Nanobody variants against a MIP18 family-like domain-containing protein

The target was a MIP18 family-like domain-containing protein from Alphaproteobacteria.

Target sequence: MSVGDEEGAAPAELPEYVAYAGTELAKGAEKAKMYDIVEKIRTVSDPEIPLNVYDMGLIYKIDQSDNGDIYIEMTVTAPTCPIAGELPQQVANAVSEVAGTGKIEVKIVWEPAWTPERMTDEAKEMLELI

Starting nanobody sequence: EVQLVESGGGLVQAGGSLRLSCAASGFTLGFQLTGWYRQAPGKQRVVVASITGKGSTDYSNSVKGRFTISRDNAKNTVYLQMNSLKPEDTAVYYCAKFYLARIGGITRLLAYWGQGTQVTVSS

Folding the sequences together gives this model.
Amino acid sequence: MSVGDEEGAAPAELPEYVAYAGTELAKGAEKAKMYDIVEKIRTVSDPEIPLNVYDMGLIYKIDQSDNGDIYIEMTVTAPTCPIAGELPQQVANAVSEVAGTGKIEVKIVWEPAWTPERMTDEAKEMLELI
Amino acid sequence: EVQLVESGGGLVQAGGSLRLSCAASGFTLGFQLTGWYRQAPGKQRVVVASITGKGSTDYSNSVKGRFTISRDNAKNTVYLQMNSLKPEDTAVYYCAKFYLARIGGITRLLAYWGQGTQVTVSS
Repeated sequence: MSVGDEEGAAPAELPEYVAYAGTELAKGAEKAKMYDIVEKIRTVSDPEIPLNVYDMGLIYKIDQSDNGDIYIEMTVTAPTCPIAGELPQQVANAVSEVAGTGKIEVKIVWEPAWTPERMTDEAKEMLELI
Repeated sequence: EVQLVESGGGLVQAGGSLRLSCAASGFTLGFQLTGWYRQAPGKQRVVVASITGKGSTDYSNSVKGRFTISRDNAKNTVYLQMNSLKPEDTAVYYCAKFYLARIGGITRLLAYWGQGTQVTVSS
């Protein structure tokens, strides 16, 4: 047990911010293409900024297992957002609608913190007049 | 300094119409993703309509076909035309404007919120 260094950090509270969806993919079923998974994630909007979570750069990792299971790490723009716990469930539910996905797990991570530099070029252009 | 001023709220009978305005002053950046939000008593604030800097619009299902968001770039003002109002549209309506700024070589996402305007729809 480390006494001094962990008392000021609270990343371990994240269990309330893990979401699950979907069911086991049948053996032999064709796995979803990553393109289709990403396109479905683009249907989920940030609750405060009316842009989708993928183009906002909020999705840090998408892992697809051999059995079709999907693991996603994501974050939110503000850690004080009152609906931060709802967003990962929305992403999980959306991904579970893609044919060829198995069990979905979506976890909020707090590090590294999100910055606008993570936005896609498309999202940055939507926020600027040229 | 940027200031957002909402106007156009009030009391209206069901089936009526209102037009809300979100006017910005002090803007030097010229960039506007704008969302109209509403918060009913005891509920979370939710987005009802948005317009991008290029003019693409989006609406929540509860207001599609009844509400129209539009923008007058010359006045730096965004409007929400609300038709066929229902009692469930009663809420405080907020606008928020978002833009990217490059400050010291670092891109910042800035958000400005108005103070809100009350819309009350009586049956």

All structures and binding effects described here were predicted by computation, and none was measured.

The first variant, L100Y, replaced Leu100 in the binder's CDR3 (numbering is sequential along each chain) with a larger, aromatic side chain. The starting design, which served as the baseline, had no reliable placement on the target, so its contacts were unknown. When evaluated, L100Y was predicted to hurt binding. The variant could not be placed reliably either, leaving the loss unexplained.

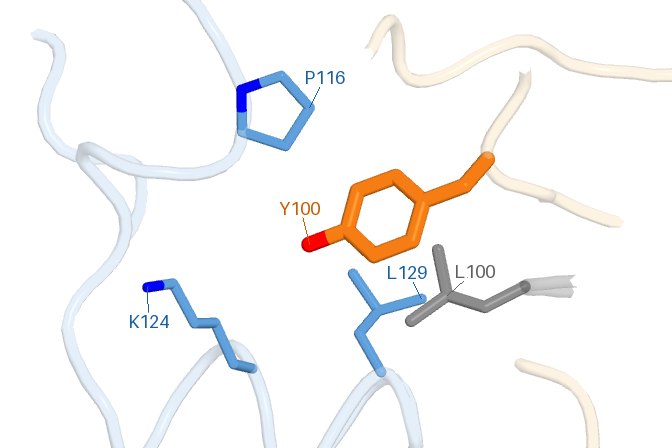
L100Y near target Pro116, Lys124 and Leu129, with the old binder overlaid on the new pose, the old side chain gray, the new one orange and target residues blue. Dashes in these pictures mark polar contacts in a single prediction; some don't hold up in repeat predictions, and the text doesn't count them.

L100F gave the same leucine position a ring without the hydroxyl. Introducing it was expected to lower binding, and the pose remained uncertain. Since both aromatic residues fell short, tyrosine's hydroxyl was probably not the only problem.

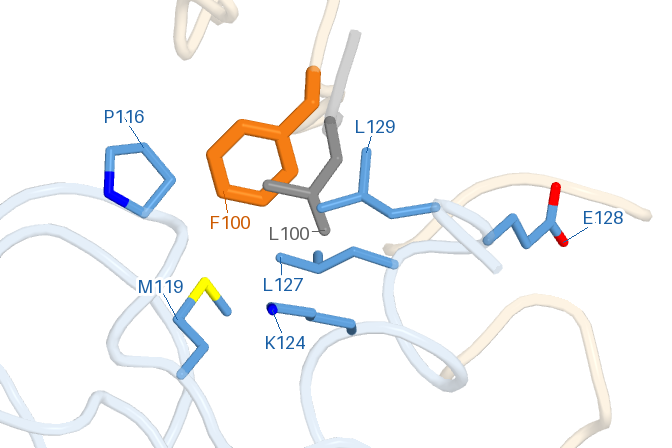
L100F with target Pro116, Met119, Lys124, Leu127, Glu128 and Leu129.

L33Y exchanged the binder's Leu33, in CDR1, for tyrosine. The prediction classed this edit as affinity-reducing. Tyrosine needs more room than leucine, but there was no dependable complex to show whether crowding mattered.

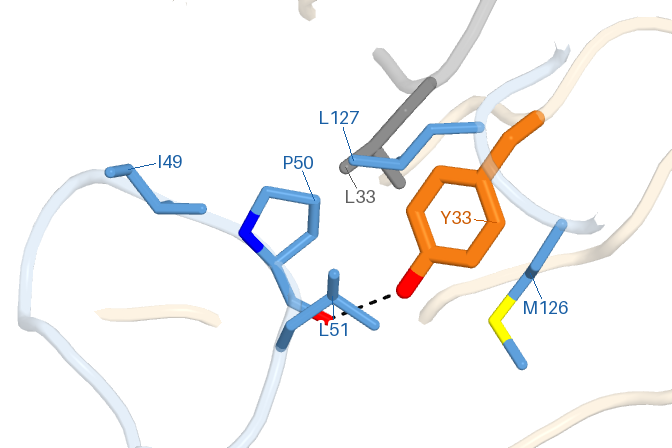
L33Y with target Ile49, Pro50, Leu51, Met126 and Leu127.

F31M traded the rigid ring of Phe31, also in CDR1, for a flexible hydrophobic chain. In the modelling it looked like a wash, and it was not kept. Met31 only grazed target Met126, which suggested that this side chain contributed little.

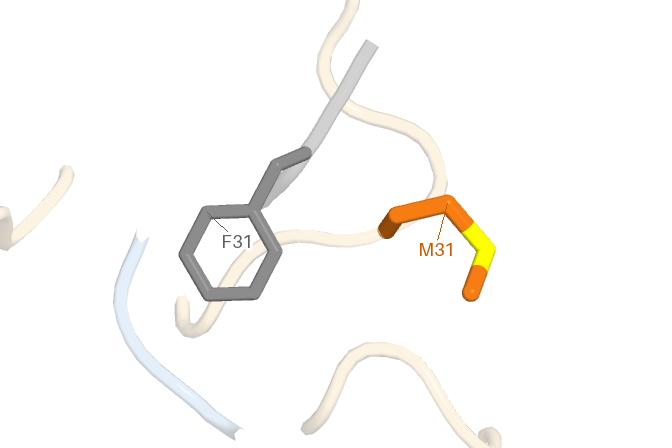
F31M, with the old binder overlaid on the new pose and no target residue near enough to draw.

R102S replaced the long, positively charged Arg102 of CDR3 with a small neutral residue. With this edit, the binder was predicted to hold the target less tightly. Losing a positive charge could be costly against such an acidic target, although the pose was too uncertain to confirm this.

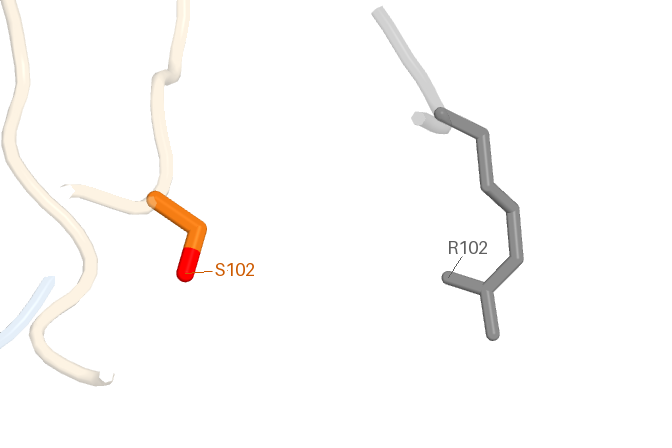
R102S, with the old binder superimposed on the new pose and no target residue within drawing range.

G53M added a long side chain at Gly53 in CDR2. The computed result was a looser binder than the baseline, still without a settled pose. Glycine permits close approaches and unusual backbone angles, and methionine may have interfered with either.

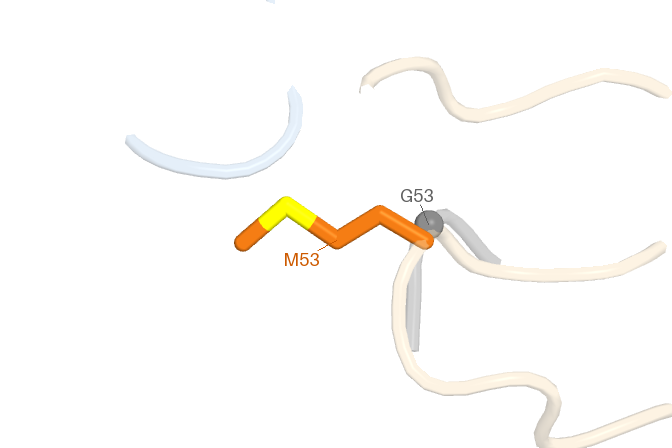
G53M, with the old binder overlaid on the new pose and no target residue close enough to show.

F98L reduced the aromatic Phe98 of CDR3 to leucine. On evaluation, the edit hurt predicted binding. No trustworthy contacts emerged to say why.

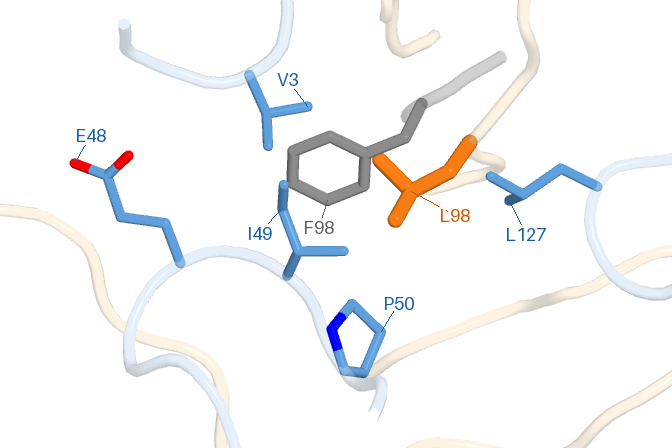
F98L with target Val3, Glu48, Ile49, Pro50 and Leu127.

T107K put a long, positively charged side chain in place of the small, polar Thr107 in CDR3. Introducing it lowered modelled binding and left the placement unresolved. Extra positive charge was apparently not enough in itself to suit this acidic target.

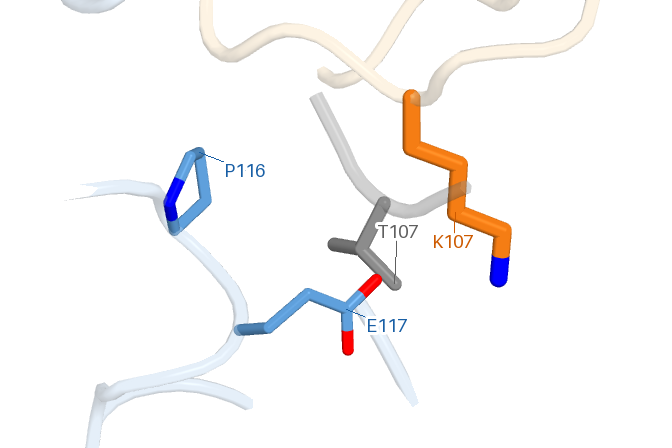
T107K with target Pro116 and Glu117.

L100D turned the hydrophobic Leu100 of CDR3 into a short, negatively charged residue. It was classed as reducing predicted affinity and gave no reliable pose. Aspartate and both aromatics had now trailed leucine, hinting that the position preferred a nonpolar side chain of moderate size.

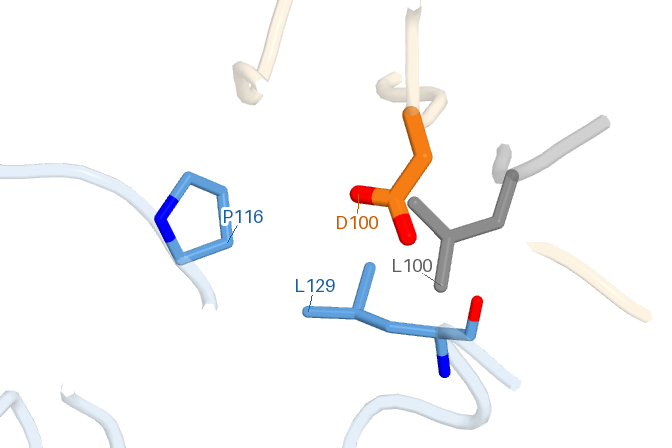
L100D near target Pro116 and Leu129, with the old binder overlaid on the new pose.

S50L replaced the small Ser50 of CDR2 with a bulkier, nonpolar residue. In the prediction it looked like a step backward. Either the added bulk or the lost hydroxyl could have been responsible, and the uncertain pose did not distinguish them. The starting design remained the baseline.

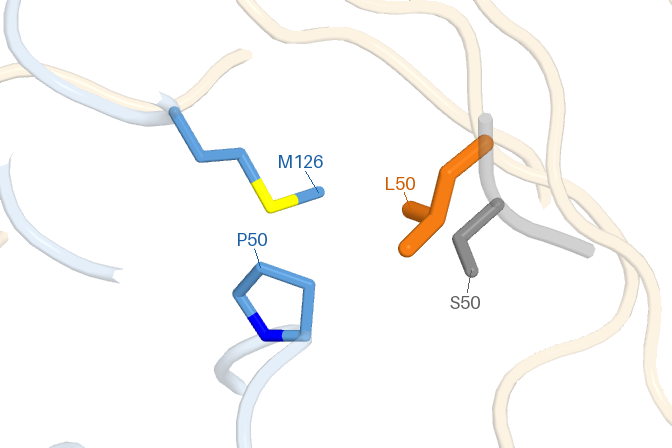
S50L with target Pro50 and Met126.

T107L exchanged Thr107 in CDR3, whose contacts were undefined, for leucine. With this edit, the binder was predicted to bind far more tightly. The complex now had a credible pose, in which Leu107 rested against Pro116 and Glu117 in a target helix. Leucine probably covered the proline ring and the nonpolar stem of the glutamate better than short threonine or charged lysine could. T107L was carried forward as the new baseline.

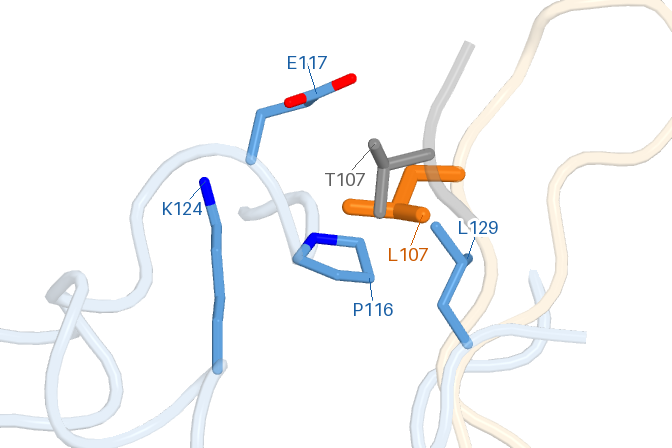
T107L with target Pro116, Glu117, Lys124 and Leu129.

L107N replaced that leucine, which lay against target Pro116 and Glu117, with a polar residue of similar size. It made for a far looser predicted binder than the baseline, and the defined pose was lost. Together with threonine and lysine, asparagine suggested that the site needed hydrophobic surface and that size alone would not do. Leu107 stayed.

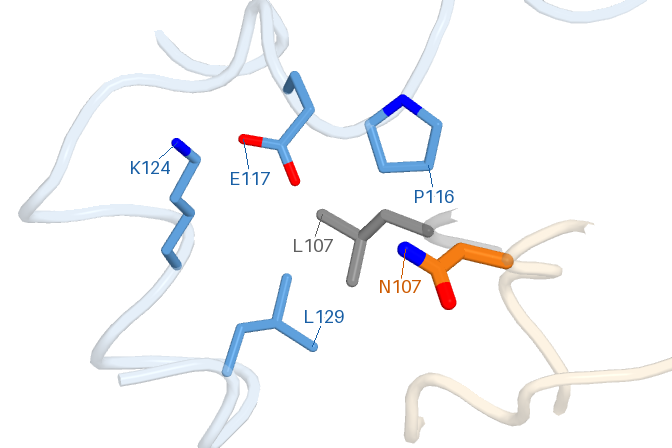
L107N with target Pro116, Glu117, Lys124 and Leu129.

S50T added a methyl group to the binder's Ser50, which in the baseline sat against Pro50 in a target loop. When evaluated, it hurt predicted binding severely, and the binder could no longer be placed with confidence. Threonine kept the hydroxyl, so lack of room was the likelier cause, a reading that also fitted the earlier loss with leucine. Ser50 was retained.

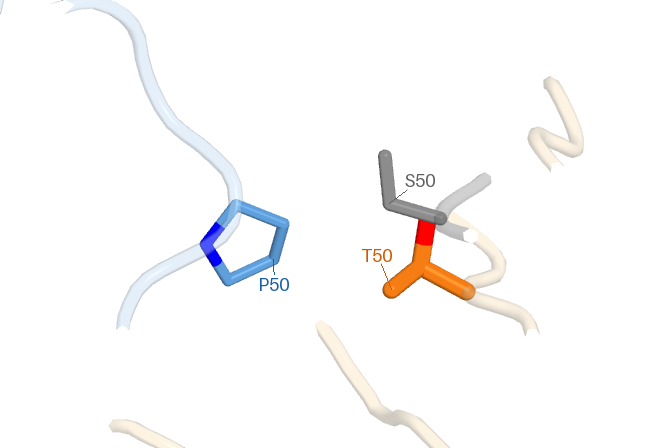
S50T with target Pro50.

Y99L substituted leucine for Tyr99 in CDR3, which had contacted Ile130 at the end of the target chain. Introducing it raised predicted binding. Leu99 lay against target Leu129 instead. Elsewhere, binder Lys54 gained a salt bridge to target Glu125, and binder Leu109 gained contacts with target Val3 and Leu127. The binder also lost the hydrogen bonds from Gln32 and the Leu100 backbone to target Glu128, along with the contact between its Gln44 and target Pro82. The smaller side chain may have let the interface settle differently, so the benefit need not have been local. Y99L joined T107L in the baseline.

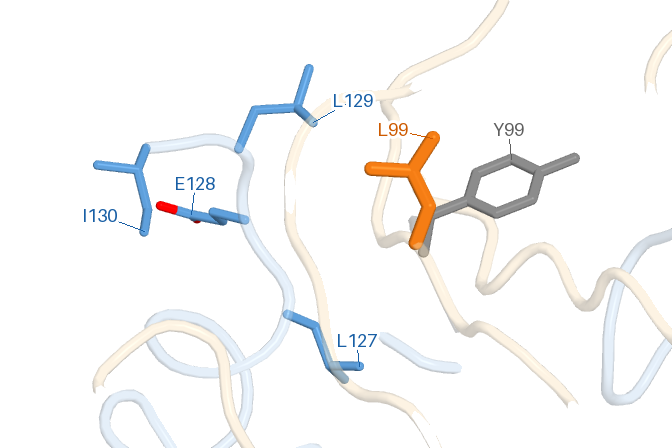
Y99L with target Leu127, Glu128, Leu129 and Ile130.

Q32G removed the side chain of Gln32 in CDR1, which by then only brushed target Leu127 and Leu129. The prediction classed it as affinity-enhancing. The backbones of binder Gly32 and Phe31 both formed hydrogen bonds to target Glu128, binder Leu100 recovered its backbone bond to the same residue, and binder Leu99 reached target Ile130. Removing a largely idle side chain probably let the target's tail lie closer to the binder's main chain. The edit was kept.

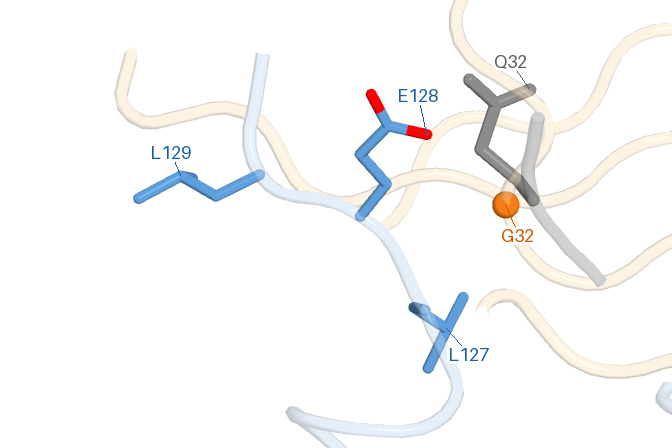
Q32G with target Leu127, Glu128 and Leu129.

The best design overall combined Q32G, Y99L and T107L. It was predicted to bind far better than the starting design, although confidence in its modelled interface was only moderate.

Final nanobody sequence: EVQLVESGGGLVQAGGSLRLSCAASGFTLGFGLTGWYRQAPGKQRVVVASITGKGSTDYSNSVKGRFTISRDNAKNTVYLQMNSLKPEDTAVYYCAKFLLARIGGILRLLAYWGQGTQVTVSS

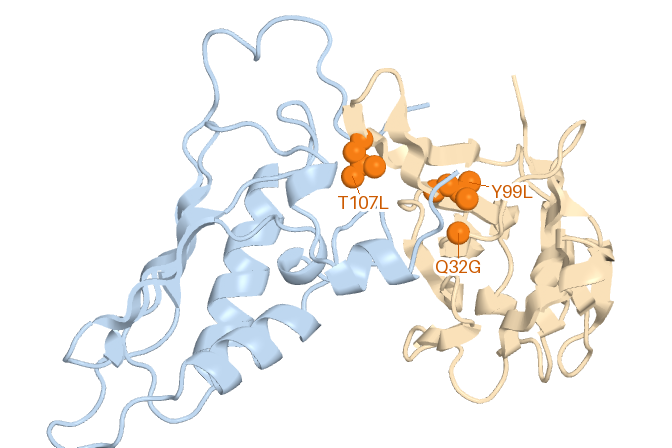
The whole final complex, with the target pale blue, the binder pale orange and the side chains that differ from the start as orange spheres.

Taken together, the predictions favored a binder that used CDR3 leucines to cover the target's C-terminal helices and tail. The clearest preference was for Leu107, against target Pro116 and Glu117. Leu99 was preferred to tyrosine and ended up beside target Ile130. In the final model, binder Leu100 contacted target Lys124, Leu127 and Leu129, while binder Leu109, which was never varied, bridged target Val3, Pro116 and Leu127. A second patch centered on target Pro50, which was met by binder Leu33, Ser50 and Phe98, with framework Tyr37 hydrogen bonding to the backbone of target Glu48 nearby.

The predictions also favored small residues where the chains came close: serine at binder position 50, and glycine at 32 and 53, whose backbones bonded to target Glu128 and Met126, respectively. Further backbone pairing joined binder Leu100 to target Glu128 and Ile130, and binder Leu109 and Ala111 to target Val3 and Met1. Binder Lys54, Arg102 and Arg108 formed salt bridges with target Glu125, Glu117 and Asp5, respectively, although only Arg102 was tested by an edit.

The changes most clearly disfavored were polar or charged residues at binder position 107 and added bulk at 50. The predictions also went against aromatics or aspartate at 100, tyrosine at 33, methionine at 53, leucine at 98 and serine at 102. Those edits were compared on a baseline without a reliable pose, so they gave weaker guidance, but each altered a residue that contacted the target in the final model.